A tyrosine on a short strand of the target, 5-formyltetrahydrofolate cyclo-ligase from Bacillaceae, offers a binder both an aromatic face to pack against and a hydroxyl for hydrogen bonding. The binder in this case is a helical miniprotein of 69 residues. All structures and outcomes are model predictions, and experiments might show different effects on binding.

Target sequence: MDKKTLRRKMSDQLQSMDRIAYEHRSYLIASCLTATSEWKNATTIGITMSHFPEVDTWQLIRAGWAMGKRMVIPKCMAVTKEMKFKEITSFDQLEIVYMNLFEPIREQKDIHSKEIDLLIVPGLAFNHRGYRVGFGGGYYDRYLERFQGETISLAFSEQVMEGLPYENHDLPVEKIITDQEIIIC

Starting binder: ELEELRRRFVERAEEVVAESDVEDPEKRVRNYRSVFEQNRRQILRDWRNGVSLEEMIDKAEFAIERFFQ

The predicted pose of the binder on its target:
């Protein structure tokens, strides 16, 4: 199955998820993540603002603030094809970008990749080796080339599969947390 | 106002795509046009509030990454 077909099938499957189940399964994943040593030891955590049906990260950001973590959120730069991570200390420091997505406002402080202890890496599908199929822009693949901290992906259990199409240049994450298991990659 | 903004937005998108190594530049430009057309009200509001064309393109890039694979 090629990446385009996989993305369409997985997206359709996830979009059909019951919204009550979505909330509960996301809560289970968040509870598991916050119990890990990677989370507990991290001072600065990079994480995306989730959009349904992605695993809900809004609750994790609140939990991070309550635990004294510096939470940093990506903003994409179209010309350079880079992500800049910016600290937010409340959700009112976000702006709605197109298609109802959220990014930090420009005024927020840039945080260099060397300052990020734990990066929560998004993806649409994963294998047990930590390889991912993302949404196609390659932003995280490029970012991971220079990133030196810990990497964890969050996924619903159906997003973990065998036979995942990936490229020679793809970089795996170190751990995947699902609503049913922790996968050490 | 909106037609002139569309023209400027598409022209800048074409420049950004030309500076990149995307596999299908023509499709990428079409994706930028689609973001514009699907978000006309917000783009016009951004423009009226002084959001730069560069920032509008960055916002569109994020949407393309998530919705226009």
């Amino acid at each position: 199955m090629d990446k385009k077909t996989l993305r369409r099938k997985m997206s359709d499957q996830l979009q059909s998820m019951d919204r009550i189940a979505y909330e509960h399964r996301s809560y289970l994943i968040a509870s598991c993540l916050t119990a890990t040593s990677e989370w507990k030891n991290a001072t600065t955590i990079g994480i995306t603002m989730s959009h349904f049906p992605e695993v809900d990260t809004w609750q994790l950001i609140r939990a991070g603030w309550a635990m004294g973590k510096r939470m940093v959120i990506p903003k994409c730069m179209a010309v350079t094809k880079e992500m800049k991570f910016k600290e937010i200390t409340s959700f009112d420091q976000l702006e709605i970008v197109y298609m109802n997505l959220f990014e930090p406002i420009r005024e927020q402080k840039d945080i260099h990749s060397k300052e990020i202890d734990l990066l929560i890496v998004p993806g649409l599908a994963f294998n047990h080796r930590g390889y991912r199929v993302g949404f196609g822009g390659g932003y995280y693949d490029r970012y991971l080339e220079r990133f030196q901290g810990e990497t964890i992906s969050l996924a619903f259990s159906e997003q973990v599969m065998e036979g995942l199409p990936y490229e020679n240049h793809d970089l795996p994450v170190e751990k995947i947390i699902t609503d049913q298991e922790i996968i050490i990659c | 106002e909106l037609e002139e903004l569309r023209r400027r937005f598409v022209e800048r998108a074409e420049e950004v795509v030309a500076e990149s190594d995307v596999e299908d530049p023509e499709k990428r430009v079409r994706n930028y046009r689609s973001v514009f057309e699907q978000n006309r009200r917000q783009i016009l509001r951004d423009w009226r509030n002084g959001v730069s064309l560069e920032e509008m393109i960055d916002k569109a890039e994020f949407a393309i990454e998530r919705f226009f694979q």

The tyrosine is target Y98, and it lies against the binder's second and third helices. The third also runs past target residues 76 to 79 and a glycine-rich loop leading to target Y139. Each variant is built on and compared with the working design, the best obtained up to that point. Substitutions always refer to the binder.

The first variant is N39->L + D46->E, in the second helix. N39 packs on target Y98 and hydrogen-bonds to the backbone of target M99, while D46 hydrogen-bonds to Y98. The variant is inferior by the score, and its pose is uncertain. Leucine has no side-chain hydrogen bond to offer and glutamate holds its carboxylate farther out, so either could disturb the fit.

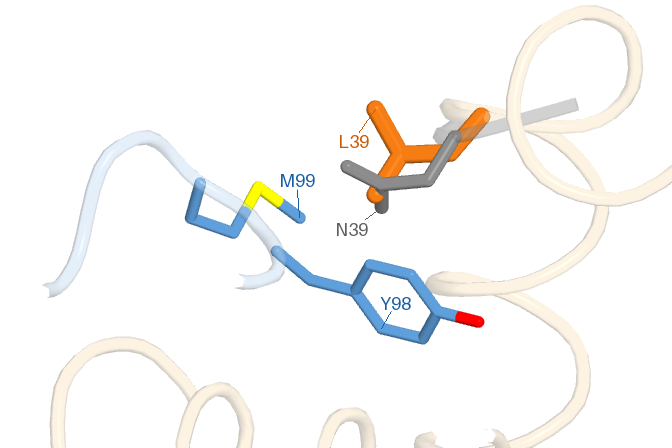
N39->L beside target Y98 and M99, with the old side chain gray, the new one orange and target residues blue. In every panel, a dashed line is a polar contact in that particular model; a bond that most other predictions lack is treated as absent in the text.

K59->R + F67->T alters the third helix. K59 forms a salt bridge with target E95 and lies on target V97 and Y98; F67 touches target H51, M99 and L101. Computed binding goes up, and this becomes the working design. R59 keeps the lysine's contacts and adds a salt bridge to target E103, while T67 retains only L101. Arginine's broad guanidinium group can span two carboxylates, which may contribute.

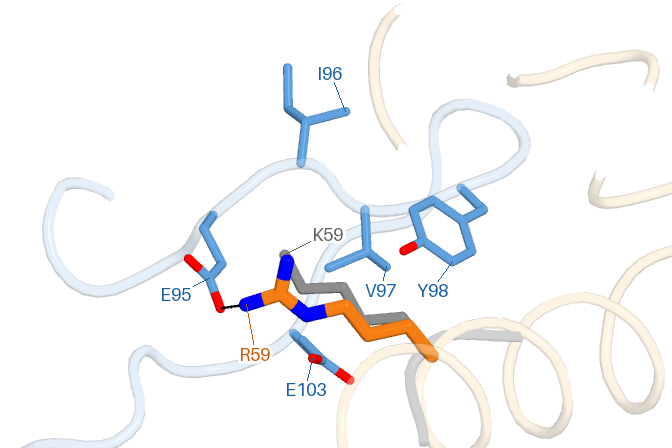
K59->R with target E95, V97, Y98 and E103.

D46->F + F62->V replaces the aspartate bonded to target Y98 and a third-helix ring resting on target C76, V97 and L101. The pair is expected to reduce affinity sharply. No reliable pose emerges. The missing hydrogen bond is a possible cause, as is a poor fit of β-branched valine in the helix.

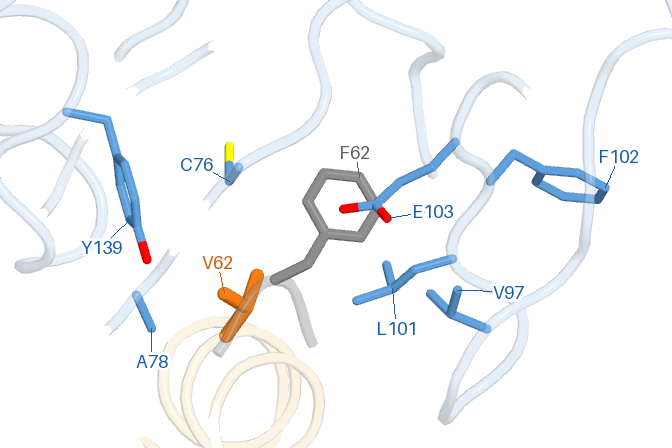
F62->V near target C76, V97, L101 and E103.

In I43->M + M56->H, both positions face target Y98: I43 packs on it from the second helix, and M56 grazes it from the third. Computed binding goes down. M43 still packs on the ring and H56 gains a hydrogen bond to the tyrosine, but binder D46 loses its own. The histidine may simply displace a better partner.

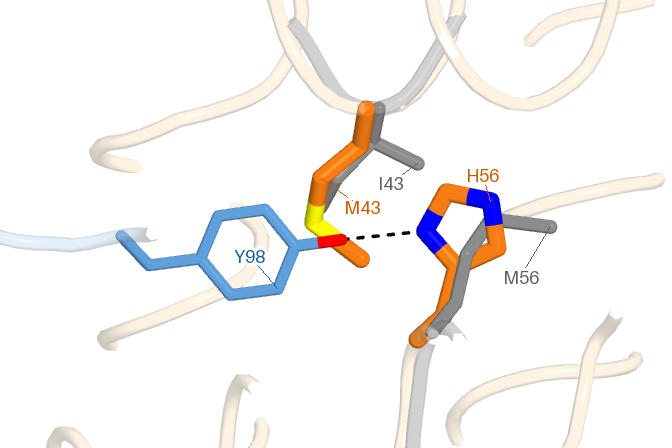
I43->M + M56->H around target Y98.

Next comes Q42->M + V51->L. Q42, in the second helix, hydrogen-bonds to the backbone of target I96 and packs on target Y98; V51 sits in a loop without lasting target contact. The result is superior by the score and is carried forward. M42 gives up the hydrogen bond but covers target V97 as well as Y98, and L51 stays clear of the target. A flexible nonpolar side chain plausibly suits this hydrophobic stretch.

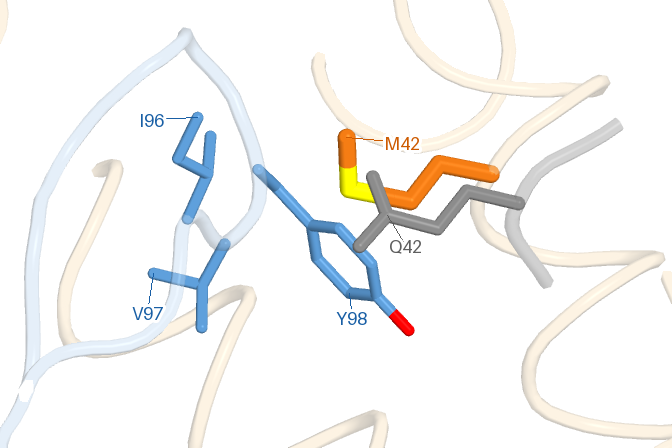
Q42->M against target I96, V97 and Y98.

E23->N + D46->F + R66->L changes three charged residues. E23, in a loop, pairs with target K3 and R7, and D46 bonds to target Y98. R66, in the third helix, forms a salt bridge with target E54, hydrogen-bonds to the backbone of target M49 and packs on target L101. Computed binding goes down steeply. The pose cannot be established, but none of the replacements can form a salt bridge, and the polar losses probably add up.

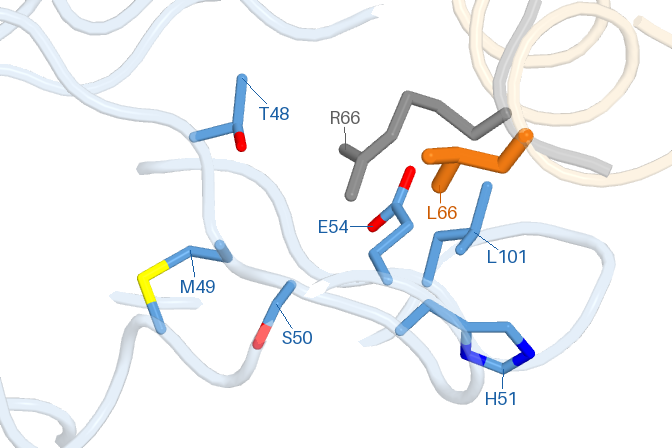
R66->L overlaid on the earlier pose, near target M49, E54 and L101.

Two third-helix residues grow in D58->W + A60->L. D58 touches target M77 and hydrogen-bonds to the backbone of target A78, while A60 sits against target Y98. By the score, the variant is far inferior. The binder shifts: W58 lies on target K81, L60 remains on Y98, and the salt bridges of binder E23 disappear. The original arrangement seems to lack room for one or both larger groups.

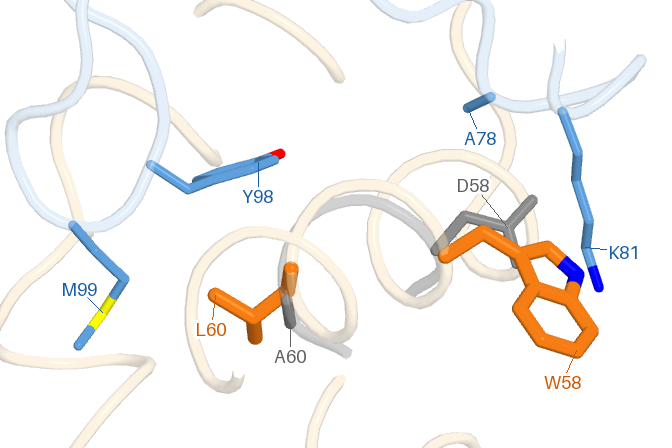
D58->W + A60->L with target A78, K81 and Y98, the old binder overlaid on the new pose.

K27->E + F68->G acts at the edges of the interface. K27, in the second helix, barely reaches target K4, and F68, in the C-terminal tail, packs on target S11 and F135. The substitutions are expected to enhance affinity, and both join the working design. E27 and G68 make only marginal contact, while binder Q69 settles on target M99. Relief of repulsion near K4 or a more pliable tail could be responsible.

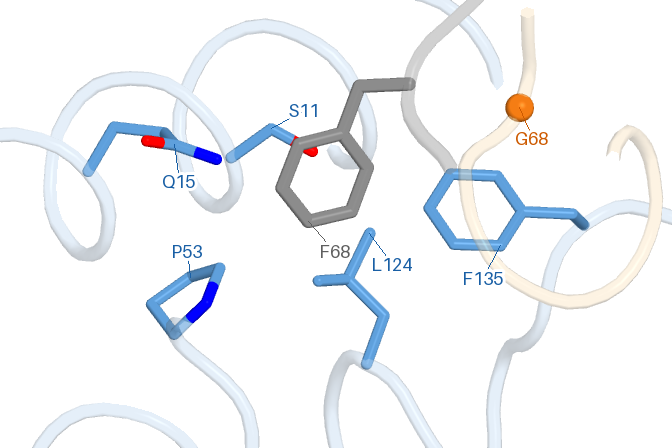
F68->G near target S11 and F135.

F62->L + A63->T involves neighbors in the third helix. F62 now contacts target C76, V97, L101 and E103, and A63 touches target Y98 and M99. Here computed binding goes down. L62 keeps only L101 and E103, T63 trades Y98 for L101, and binder D46 stops packing on Y98. A loosened fit around the tyrosine may be the cost.

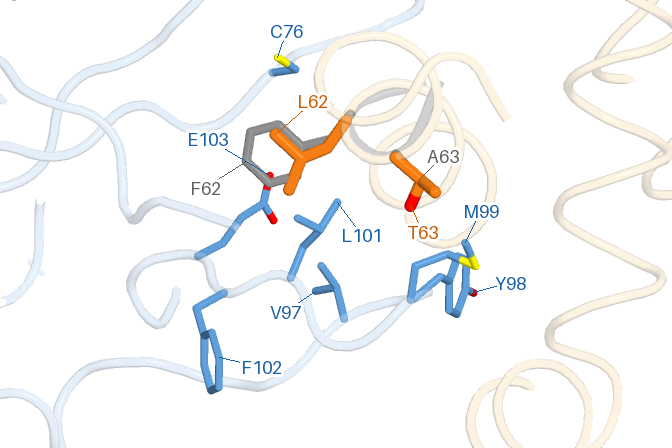
F62->L + A63->T beside target V97, Y98, M99 and L101.

N39->D + E65->Q adds a negative charge at one position and removes it at another. N39 contacts target Y98 and the M99 backbone; E65, in the third helix, hydrogen-bonds to the backbone of target G137 and packs on G137 and target Y139. The variant is expected to reduce affinity greatly. Both hydrogen bonds survive, so the contacts explain little. Charge may matter: aspartate is costly to bury, and glutamine generally accepts backbone hydrogen bonds less strongly than glutamate.

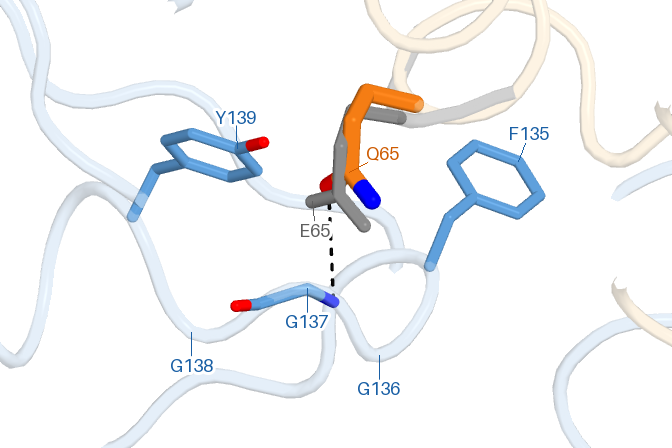
E65->Q at the target loop from F135 to Y139.

N31->G + E54->D + F62->A shortens three side chains. N31, in the second helix, has no persistent target contact; binder E54, in the third, rests on target V79; and F62 covers target C76, V97, L101 and E103. This variant is superior by the score and becomes the working design. G31 makes no steady contact, D54 grazes V79, and A62 only brushes L101 and E103. The contacts do not explain the gain, but the ring at 62 appears dispensable in this setting.

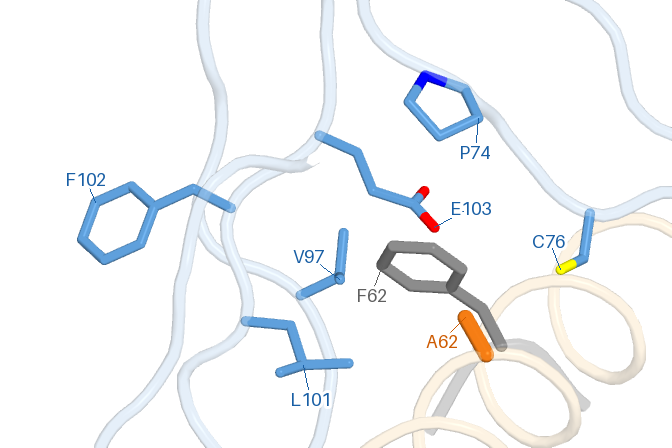
F62->A near target C76, V97, L101 and E103.

In V16->F + E23->D + R66->S, the first-helix valine touches target A78, E23 pairs with target K3, and R66 engages target M49, E54 and L101. Computed binding goes down by a wide margin. F16 spreads onto target V79 and K81, and D23 pairs with target K3 and R7, but S66 keeps only L101. Losing the arginine's salt bridge and backbone hydrogen bond probably outweighs the additions.

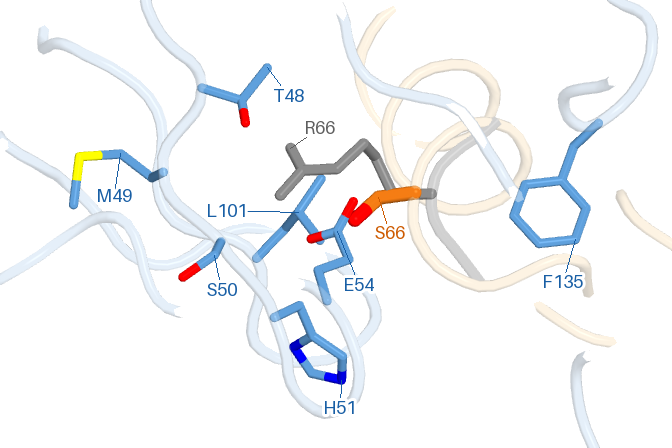
R66->S with target M49, E54 and L101.

Q38->L + N39->D changes the second helix where Q38 packs on target M99 and N39 contacts both that residue's backbone and target Y98. The combination is inferior by the score. L38 stays on M99, and D39 keeps the asparagine's contacts while also packing on M99. With no contact lost, the cause is unclear, though a carboxylate may again be unwelcome among nonpolar groups.

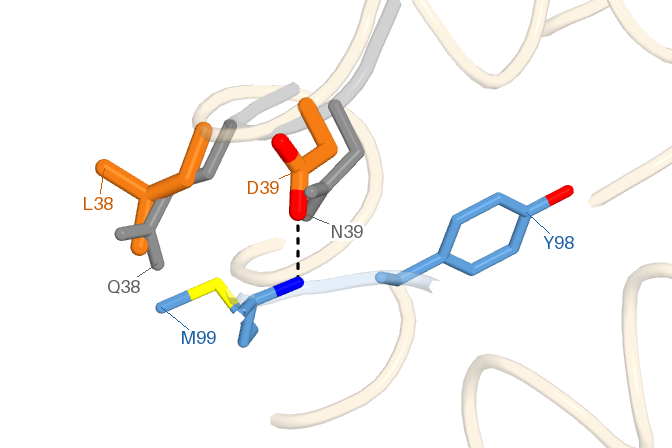
Q38->L + N39->D beside target Y98 and M99.

E61->A + E65->A trims two third-helix glutamates. E61 packs on target A78 and Y139 and hydrogen-bonds to the latter; E65 touches Y139 and bonds to the backbone of target G137. Their removal is expected to reduce affinity. A61 retains only A78, and A65 scarcely reaches the target. Both hydrogen bonds are gone, which likely weakens the hold on this loop.

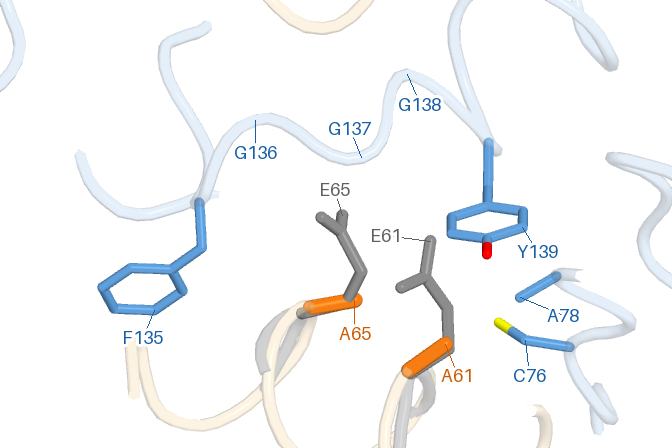
E61->A + E65->A near target A78, G137 and Y139.

R59->K + A62->F + T67->F restores three starting residues. R59 pairs with target E95 and packs on target V97 and Y98, whereas A62 and T67 only skim target L101 and its surroundings. The variant is markedly inferior by the score. Both rings regain packing, but K59 lacks the salt bridge, and binder D46 and A63 no longer pack on Y98. Bulk here may pry the helices away from the tyrosine.

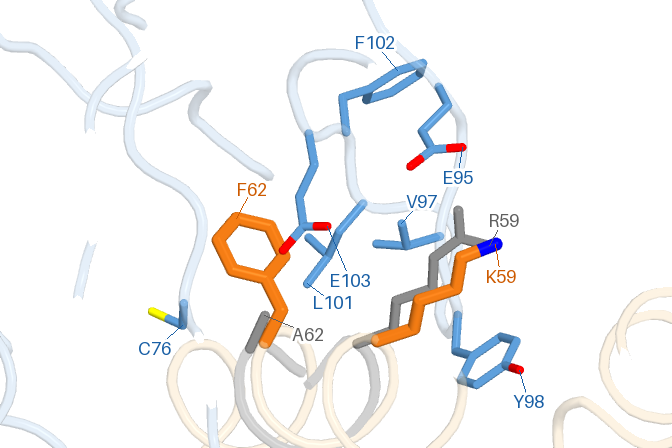
R59->K + A62->F with target C76, E95, Y98 and L101.

N39->I + D58->M replaces two residues that hydrogen-bond to the target backbone, at M99 and A78 respectively. Computed binding goes down drastically, and no dependable pose is found. Neither new side chain can reproduce those bonds, which probably help hold the two helices in register.

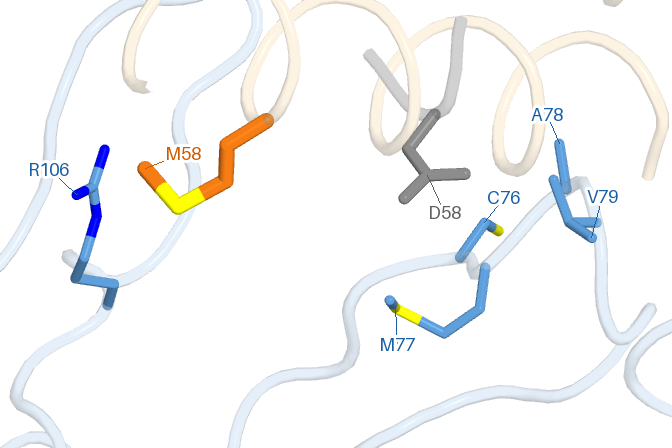
D58->M overlaid on the earlier pose, near target M77 and A78.

With S20->E + E65->M, the residues replaced are a loop serine grazing target K81 and the glutamate contacting target G137 and Y139. A large reduction in affinity is expected. E20 packs on K81 without forming a salt bridge, and M65 packs on G137 and Y139 without the backbone hydrogen bond. Nonpolar contact seems a poor replacement for a carboxylate at this loop.

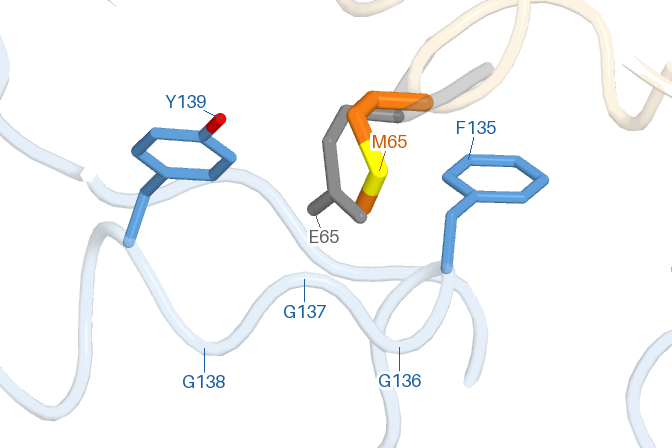
E65->M beside target G137 and Y139.

Q38->R + E61->Q changes the glutamine on target M99 and the glutamate that touches target A78 and bonds to target Y139. The variant proves far inferior by the score. R38 remains on M99, but the pose shifts and Q61 leaves both partners, barely reaching target K81. The Y139 hydrogen bond may help orient the binder, although the added positive charge at 38 could also be responsible.

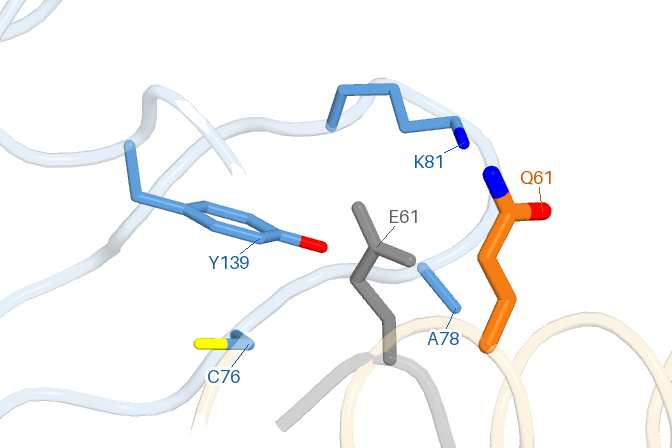
E61->Q with target A78, K81 and Y139.

The best design overall carries K27->E + N31->G + Q42->M + V51->L + E54->D + K59->R + F62->A + F67->T + F68->G. It is far superior to the start by the score, and its interface is predicted with confidence.

Final binder: ELEELRRRFVERAEEVVAESDVEDPEERVRGYRSVFEQNRRMILRDWRNGLSLDEMIDRAEAAIERTGQ

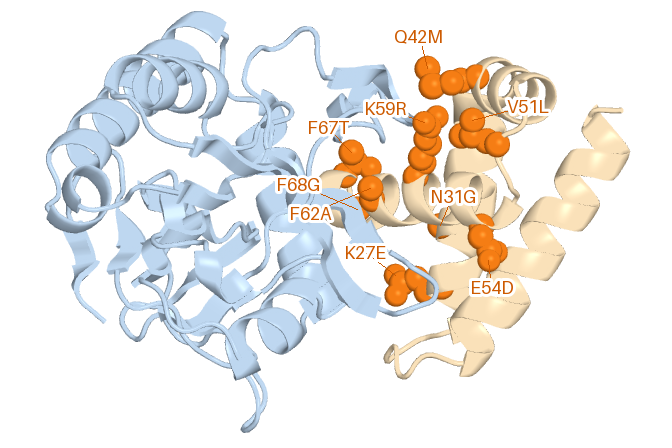
The final complex, with the target pale blue, the binder pale orange and side chains that differ from the start as orange spheres.

Because every variant combines substitutions, preferences at single positions remain inferences. The predictions favor a close collar around target Y98: nonpolar M42, I43 and M56, small A60 and A63, and polar N39 and D46 to hydrogen-bond with the target M99 backbone and the tyrosine. Along the third helix they favor charged side chains with specific partners: D58 for the target A78 backbone, R59 for target E95, E61 for target Y139, E65 for the target G137 backbone, and R66 for target E54 and the M49 backbone.

The predictions lean toward small residues at binder positions 62, 67 and 68, even though phenylalanines there make more contact. They disfavor bulk at 58 and 60, a negative charge at 39, and neutral replacements for D46, D58, E61, E65 or R66. On this target, added packing appears worthwhile only when it preserves the fit around the tyrosine and the polar anchors that position the binder.